# Designing a nanobody against a RelE/ParE toxin

The target is a type II toxin-antitoxin system RelE/ParE family toxin from Betaproteobacteria.

Target sequence, possibly a single domain: MKIQLLSTAFADIAEAQMFYEQQQKDLGVYFQDAIFADIDSLIVYAGVHSQFFGFYRALSKIFPYAIYYKVEAESVIVWHILDCRARPTHIKRMLKN

Starting nanobody, numbered sequentially along the chain: QVKLEESGGGSVQAGGSLRLSCAASGHTSSYKIMGWFRQVPGKEREGVARIRRTYGFAWYADSVRDRFTISQDNAKNTVYLQMNSLKLEDTAIYYCTLGREGGLFSSDDWDVWGQGTQVTVSS

Co-folded model of the target and the binder:
Amino acid sequence: MKIQLLSTAFADIAEAQMFYEQQQKDLGVYFQDAIFADIDSLIVYAGVHSQFFGFYRALSKIFPYAIYYKVEAESVIVWHILDCRARPTHIKRMLKN
Amino acid sequence: QVKLEESGGGSVQAGGSLRLSCAASGHTSSYKIMGWFRQVPGKEREGVARIRRTYGFAWYADSVRDRFTISQDNAKNTVYLQMNSLKLEDTAIYYCTLGREGGLFSSDDWDVWGQGTQVTVSS
Repeated sequence: MKIQLLSTAFADIAEAQMFYEQQQKDLGVYFQDAIFADIDSLIVYAGVHSQFFGFYRALSKIFPYAIYYKVEAESVIVWHILDCRARPTHIKRMLKN
Repeated sequence: QVKLEESGGGSVQAGGSLRLSCAASGHTSSYKIMGWFRQVPGKEREGVARIRRTYGFAWYADSVRDRFTISQDNAKNTVYLQMNSLKLEDTAIYYCTLGREGGLFSSDDWDVWGQGTQVTVSS
């Protein structure tokens, strides 16, 4: 089992960490570390999460973000990492990309 | 034992560029993050940039964002710091680091350190 992040997921993390860093020094680093720990947990937990618009949805342990992913063969493909408070229509639109 | 060897330091005029390299040797598989710190004598070390080795995801201190780029070559077990548009305040000893898990730009969060390489920016 290996984990791959699409460029869209990389962009989501970059945007979110900059947002948090503007709130407080080093909070962006805490976000990054937390979110990658959540992503790494998918080695064990991929496929056990509930689904949302055809994607598995894993909630971050610490931040109000969700990891949207698919399982294909022996890979976990992370598509997006989005704010849980975003409107469902926005999330659905992002997941089409 | 894991060892880090920095290179590429030197003197450059303000506005110039330098590229630092850091080669890691030994058994590094348990270290998830590589990074760069710098230190002006008499002051605390400050974080400059870090990269997650598995995913290639980089992060930068505000003072160097958009001017410095961290990158890696997994085949050579090497990390690079491309420093562009150098300013007088970038003058420091630059240290390469390895960390097991995530870490803040606090020196206490990093496990392995190189000897450092001097970067001097003059006007």

All structures here are models, and every binding outcome is predicted from them rather than measured.

## Trial 1

Problem: What does the nanobody replacement Y31F do in CDR1?

Solution: Predicted affinity is essentially unchanged, so the starting design remains the current lead. Neither ring touches the target consistently, which may explain why the hydroxyl is dispensable.

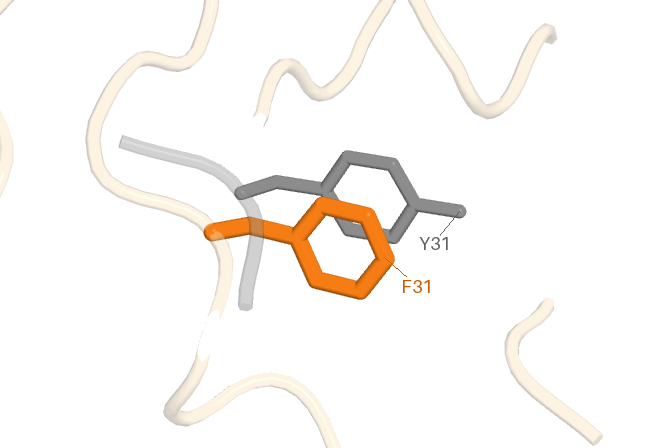
Y31F, with no target residue close enough to draw; close-ups show old side chains gray, new ones orange and target residues blue. Each close-up shows one of several predicted models, with close polar atoms joined by dashes; the text counts only contacts that most of the models share.

## Trial 2

Problem: How does G102F in CDR3 fare?

Solution: The predicted effect is neutral, and the replacement is dropped. Glycine grazes target D33, whereas phenylalanine packs against D33 and A34. Possibly offsetting this, binder W59 loses target Q17 and E21, and binder G103 loses its backbone hydrogen bond to D33.

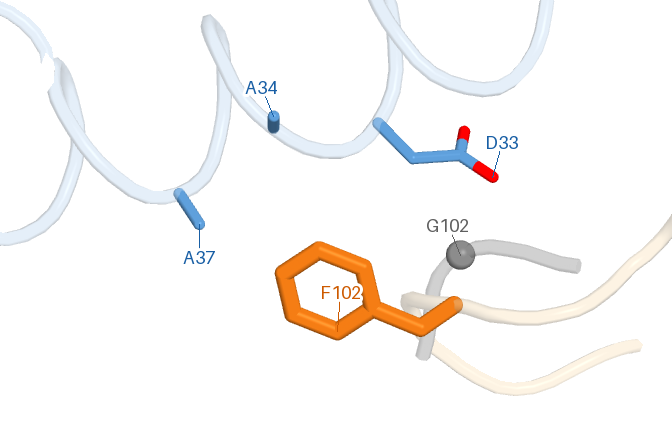
G102F beside target D33, A34 and A37.

## Trial 3

Problem: What follows from W59Q in CDR2?

Solution: The variant draws level in the prediction, and tryptophan stays. Its broad ring covers target Q17, E21 and V29, while glutamine reaches only Q17. New contacts from binder L104 and F105 to target D26 and K25 may compensate.

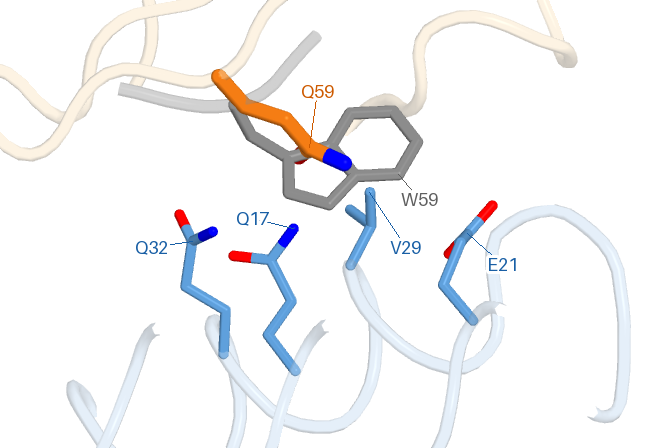
W59Q beside target Q17, E21, V29 and Q32.

## Trial 4

Problem: How does the CDR2 pair R52Y + Y55V perform?

Solution: The calculation strongly disfavors it, and it is discarded. In the current lead, binder R52 forms a salt bridge with target D33, while binder Y55 packs against target I3, L5 and F36 and hydrogen-bonds to D40. The variant cannot be placed reliably on the target, and neither replacement can be blamed individually.

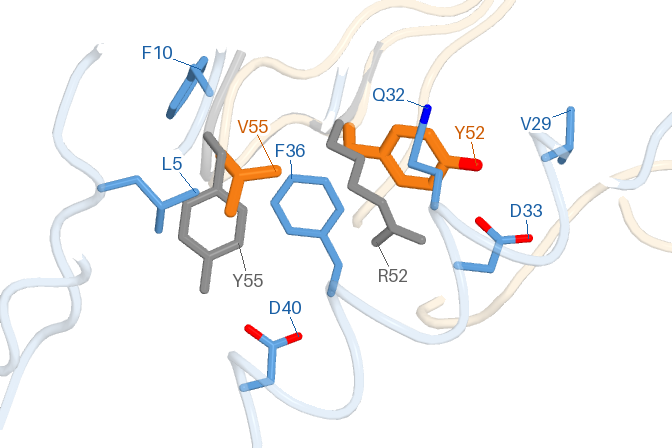
R52Y + Y55V overlaid on the earlier pose, near target L5, D33, F36 and D40.

## Trial 5

Problem: What happens with Y55F?

Solution: Predicted affinity decreases, so tyrosine stays. Phenylalanine keeps target L5 and F36 and adds F10, but loses I3 and has no hydroxyl to offer D40. That missing hydrogen bond may contribute, as may the loss of binder G103's bond to target D33.

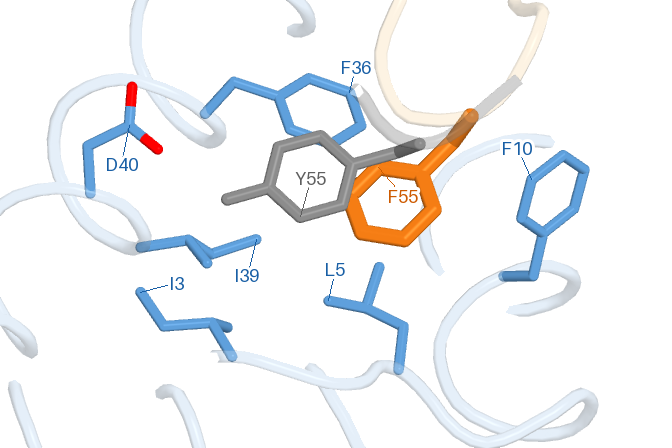
Y55F among target I3, L5, F10, F36 and D40.

## Trial 6

Problem: What is the effect of S107P in CDR3?

Solution: It comes out ahead in the prediction and joins the current lead. Neither residue has a lasting target contact, so the benefit seems indirect, perhaps from proline restraining the loop. Binder Y55 gains target F10 and binder W59 gains target G28, although binder D62 now approaches the similarly negative target E21.

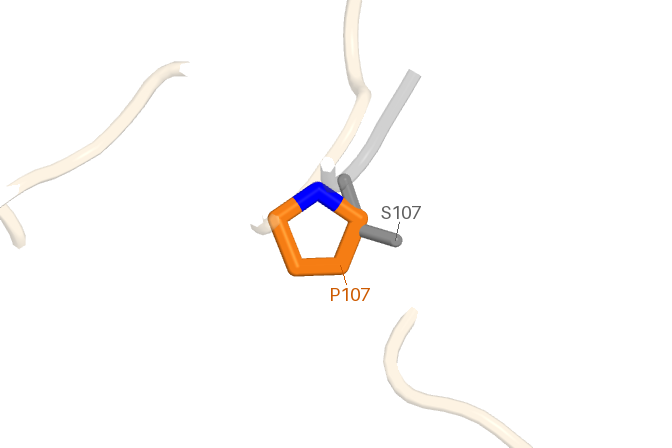
S107P, with no target residue close enough to draw.

## Trial 7

Problem: How does F57G in CDR2 compare?

Solution: The predicted effect is negative, and phenylalanine is retained. Its ring lies against target F10, I13, A14, Q17, Q32 and F36, a largely hydrophobic helical surface. Glycine merely brushes Q32, probably leaving that patch unfilled. Binder K32 and Y55 also lose their polar links to target D40.

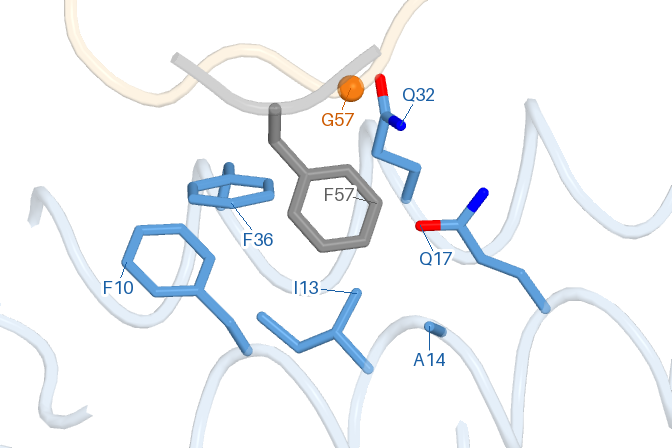
F57G facing target F10, I13, A14, Q17, Q32 and F36.

## Trial 8

Problem: What does A58P do in CDR2?

Solution: The calculation favors it, and the current lead becomes S107P + A58P. Alanine and proline make the same backbone hydrogen bond to target Q32, so contacts do not explain the gain. Proline may hold the backbone in a suitable shape between binder F57 and W59.

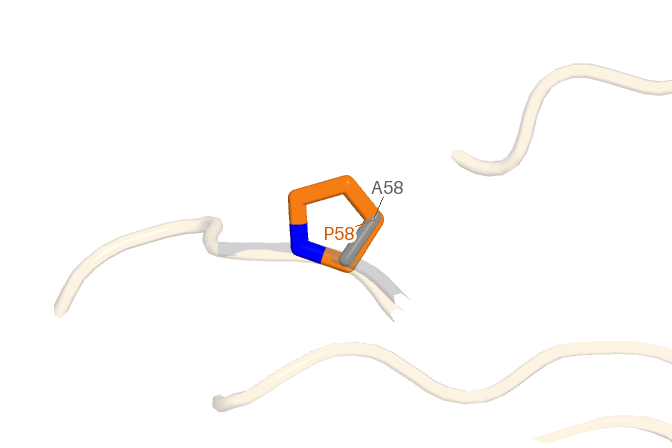
A58P, with no target residue close enough to draw.

## Trial 9

Problem: How does R52Y fare alone?

Solution: It is expected to reduce affinity and is set aside. Arginine packs against target Q32 and F36 and pairs with the negative D33, while neutral tyrosine keeps only F36. With the surrounding loops as they stand, the ring apparently cannot make up for those losses.

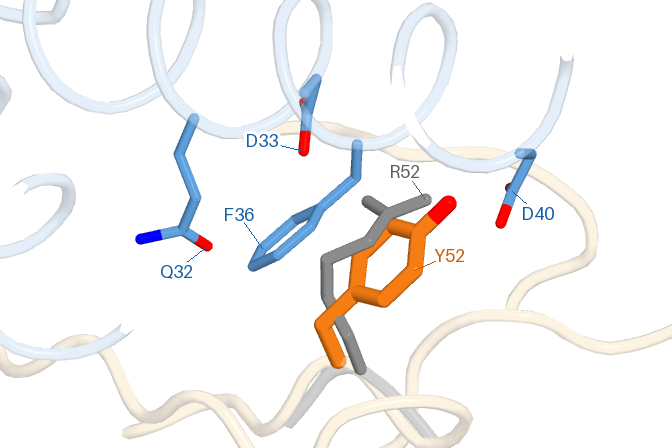
R52Y beside target Q32, D33, F36 and D40.

## Trial 10

Problem: What comes of S106R in CDR3?

Solution: Predicted affinity holds steady, and serine stays. Neither side chain engages the target persistently, so the added positive charge seems to find no partner.

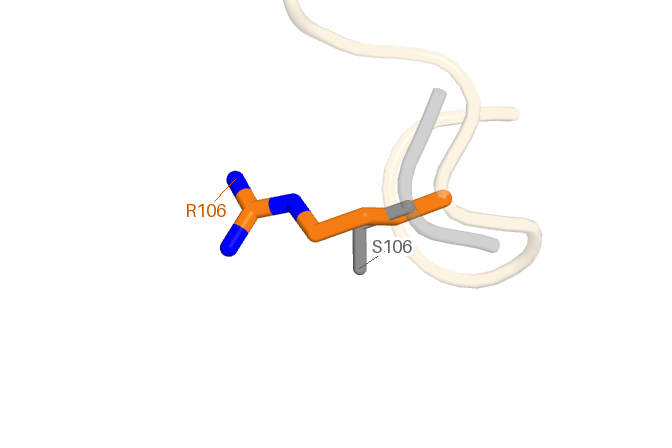
S106R, with no target residue close enough to draw.

## Trial 11

Problem: What is the result of G103L in CDR3?

Solution: Predicted affinity decreases sharply, so glycine is kept. Leucine trades glycine's backbone hydrogen bond to target D33 for packing against Y30 and D33. That bond also vanishes harmlessly in trials 2 and 3, so wider disturbance may matter more. Binder E101 nears the like-charged target D40, binder F57 and W59 lose target Q17, and W59 also loses target M18.

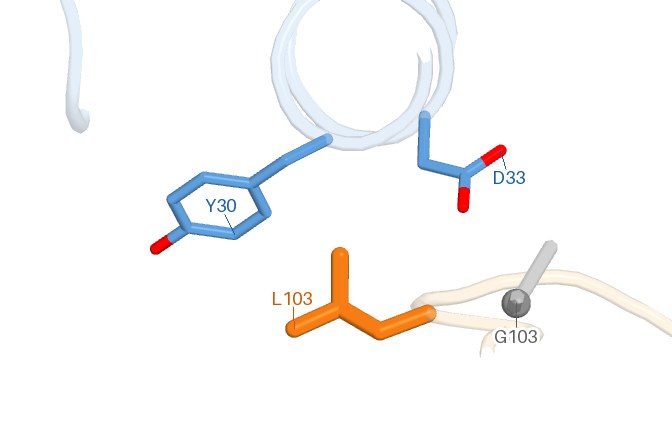
G103L beside target Y30 and D33.

## Trial 12

Problem: How does Y55F behave with both prolines present?

Solution: The predicted effect is now negligible, and the current lead stands. Both rings pack against target L5, F10 and F36, although only tyrosine hydrogen-bonds to D40. Taken with trial 5, this suggests that the hydroxyl's value depends on the rest of the binder.

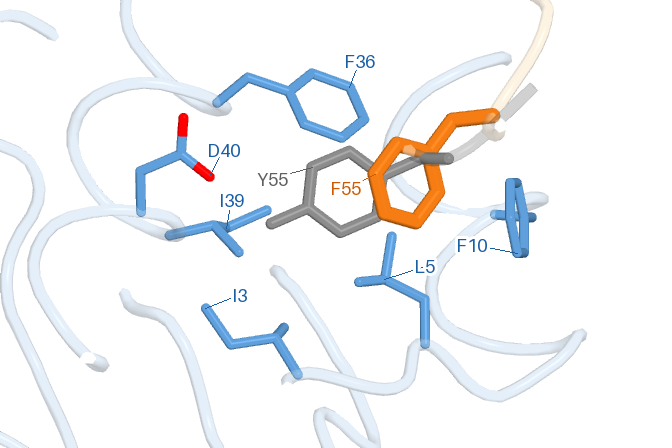
Y55F among target L5, F10, F36 and D40.

## Trial 13

Problem: What does F57N do?

Solution: It falls far behind in the prediction and is rejected. Asparagine keeps target Q32 and F36 but gives up F10, I13, A14 and Q17, while binder Y55 and P58 lose their hydrogen bonds to the target. A small polar amide seems poorly suited to this hydrophobic patch.

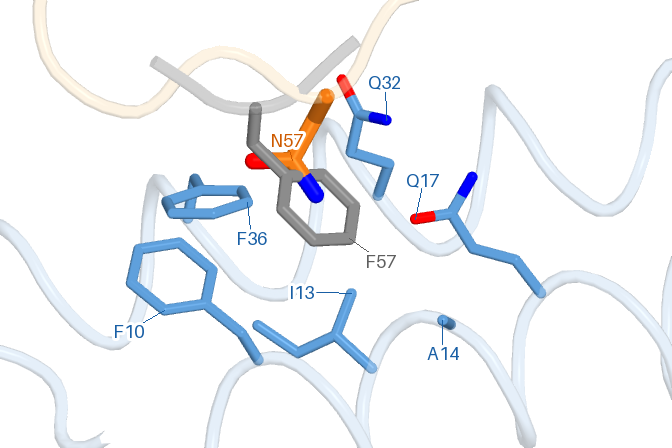
F57N facing target F10, I13, A14, Q17, Q32 and F36.

## Trial 14

Problem: How does Y55L compare?

Solution: The predicted effect is strongly negative, and tyrosine remains. Leucine touches target F10 and F36 but loses both L5, on the strand, and the hydrogen bond to D40. Phenylalanine also lacks that bond yet is tolerated in the same design, so an aromatic ring's reach and flat shape probably matter more.

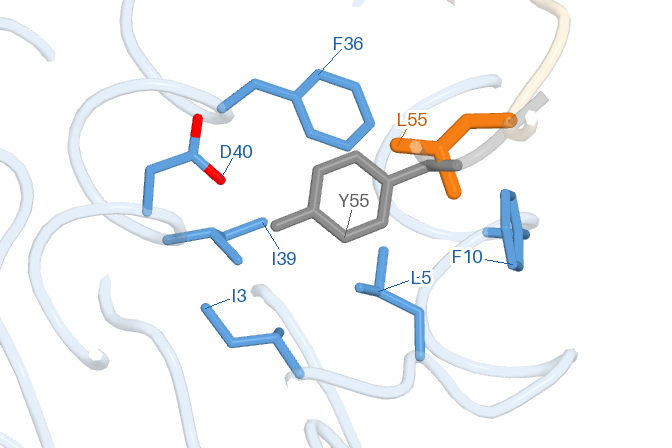
Y55L among target L5, F10, F36 and D40.

## Trial 15

Problem: What happens with R52L + L104R, spanning CDR2 and CDR3?

Solution: The pair is expected to reduce affinity greatly and is not adopted. Binder L52 keeps the packing against target Q32 and F36 but cannot form a salt bridge with D33, and binder R50 loses its own bridge to D33 too. Binder R104 adds a salt bridge to target D26 and packing against V29. Losing both charge partners of D33 may outweigh this, though the replacements' effects cannot be separated.

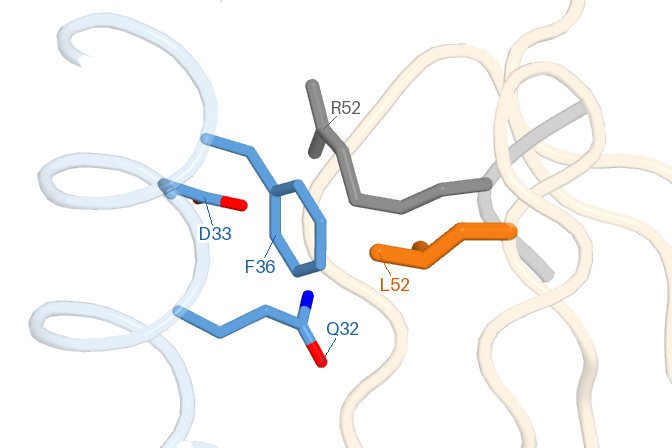
R52L beside target Q32, D33 and F36.

## Trial 16

Problem: What is the outcome of R52Y + L104G?

Solution: Predicted affinity increases, and both replacements enter the current lead. Binder Y52 again keeps only target F36. Binder G104 gives up leucine's contact with target D26 and just skims V29, while binder R50 gains packing against V29 and retains its salt bridge to D33.

R52Y alone is disfavored in the same background (trial 9), so L104G makes the difference when tyrosine is present, perhaps by freeing space or loosening CDR3. Its effect without R52Y is unknown.

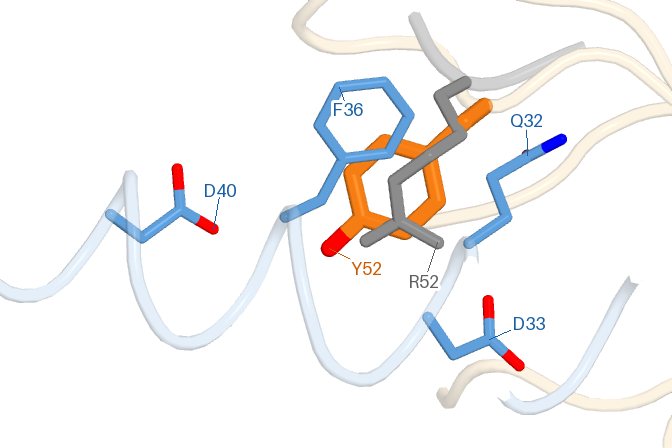
R52Y beside target Q32, D33, F36 and D40.

## Trial 17

Problem: What does Y55R do?

Solution: It is heavily disfavored by the calculation, leaving the current lead intact. Tyrosine now packs against target L5, F10, F36, I39 and D40 and hydrogen-bonds to D40. Arginine could in principle pair with D40, but no dependable binding arrangement emerges. Its charge probably suits the hydrophobic surroundings poorly.

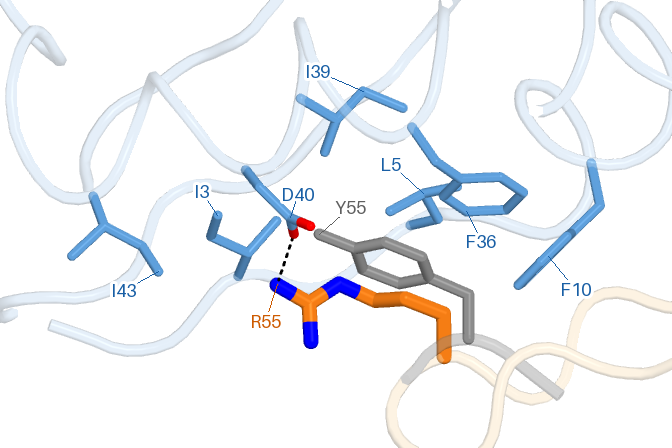
Y55R near target L5, F10, F36, I39 and D40.

## Trial 18

Problem: How does F57Y + P58R fare in CDR2?

Solution: The pair comes out far behind in the prediction and is discarded. Binder Y57 keeps most of phenylalanine's contacts but loses target A14, and binder R58 lacks proline's backbone hydrogen bond to target Q32. The nanobody shifts, with its W59 leaving target E21 and G28. The added hydroxyl, the exchange of proline for arginine, or both could be responsible.

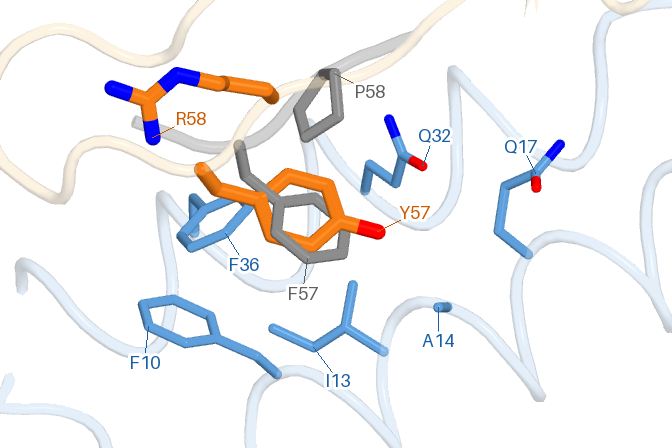
F57Y + P58R near target F10, I13, A14, Q32 and F36.

## The resulting design

The best design carries R52Y + A58P + L104G + S107P. It comes out far ahead of the start in the prediction, with a confidently modeled interface.

Final sequence: QVKLEESGGGSVQAGGSLRLSCAASGHTSSYKIMGWFRQVPGKEREGVARIYRTYGFPWYADSVRDRFTISQDNAKNTVYLQMNSLKLEDTAIYYCTLGREGGGFSPDDWDVWGQGTQVTVSS

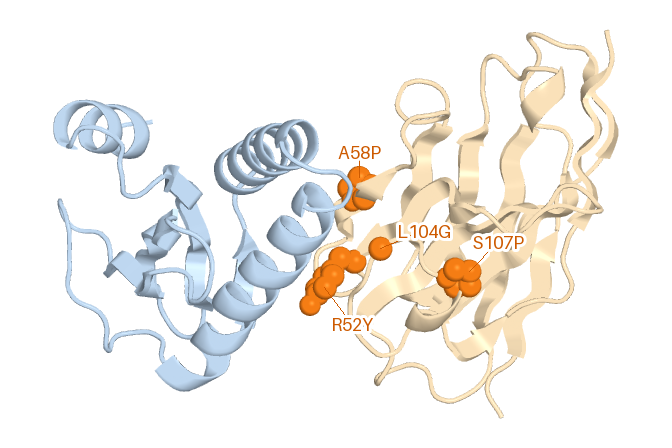
The final complex, with the target pale blue, the binder pale orange and the changed side chains as orange spheres.

## What this target wants from a binder

The predictions favor an interface carried mainly by CDR2, with two aromatic anchors. Binder position 55 suits tyrosine, spanning target L5, F10, F36 and I39 and hydrogen-bonding to D40; phenylalanine is tolerated only in some contexts. Position 57 suits phenylalanine, covering target F10, I13, A14, Q32 and F36.

Around these, binder R50 supplies a positive partner for target D33 and a hydrogen bond to Q32. Binder W59 covers the target from Q17 and M18 to G28 and V29, though glutamine is tolerated in the starting design. The calculation also favors proline at binder positions 58 and 107, glycine at 103, and tyrosine at 52 when paired with glycine at 104.

The predictions argue against leucine or arginine at binder position 55, glycine or asparagine at 57, leucine at 103, and probably leaving target D33 without a positive partner.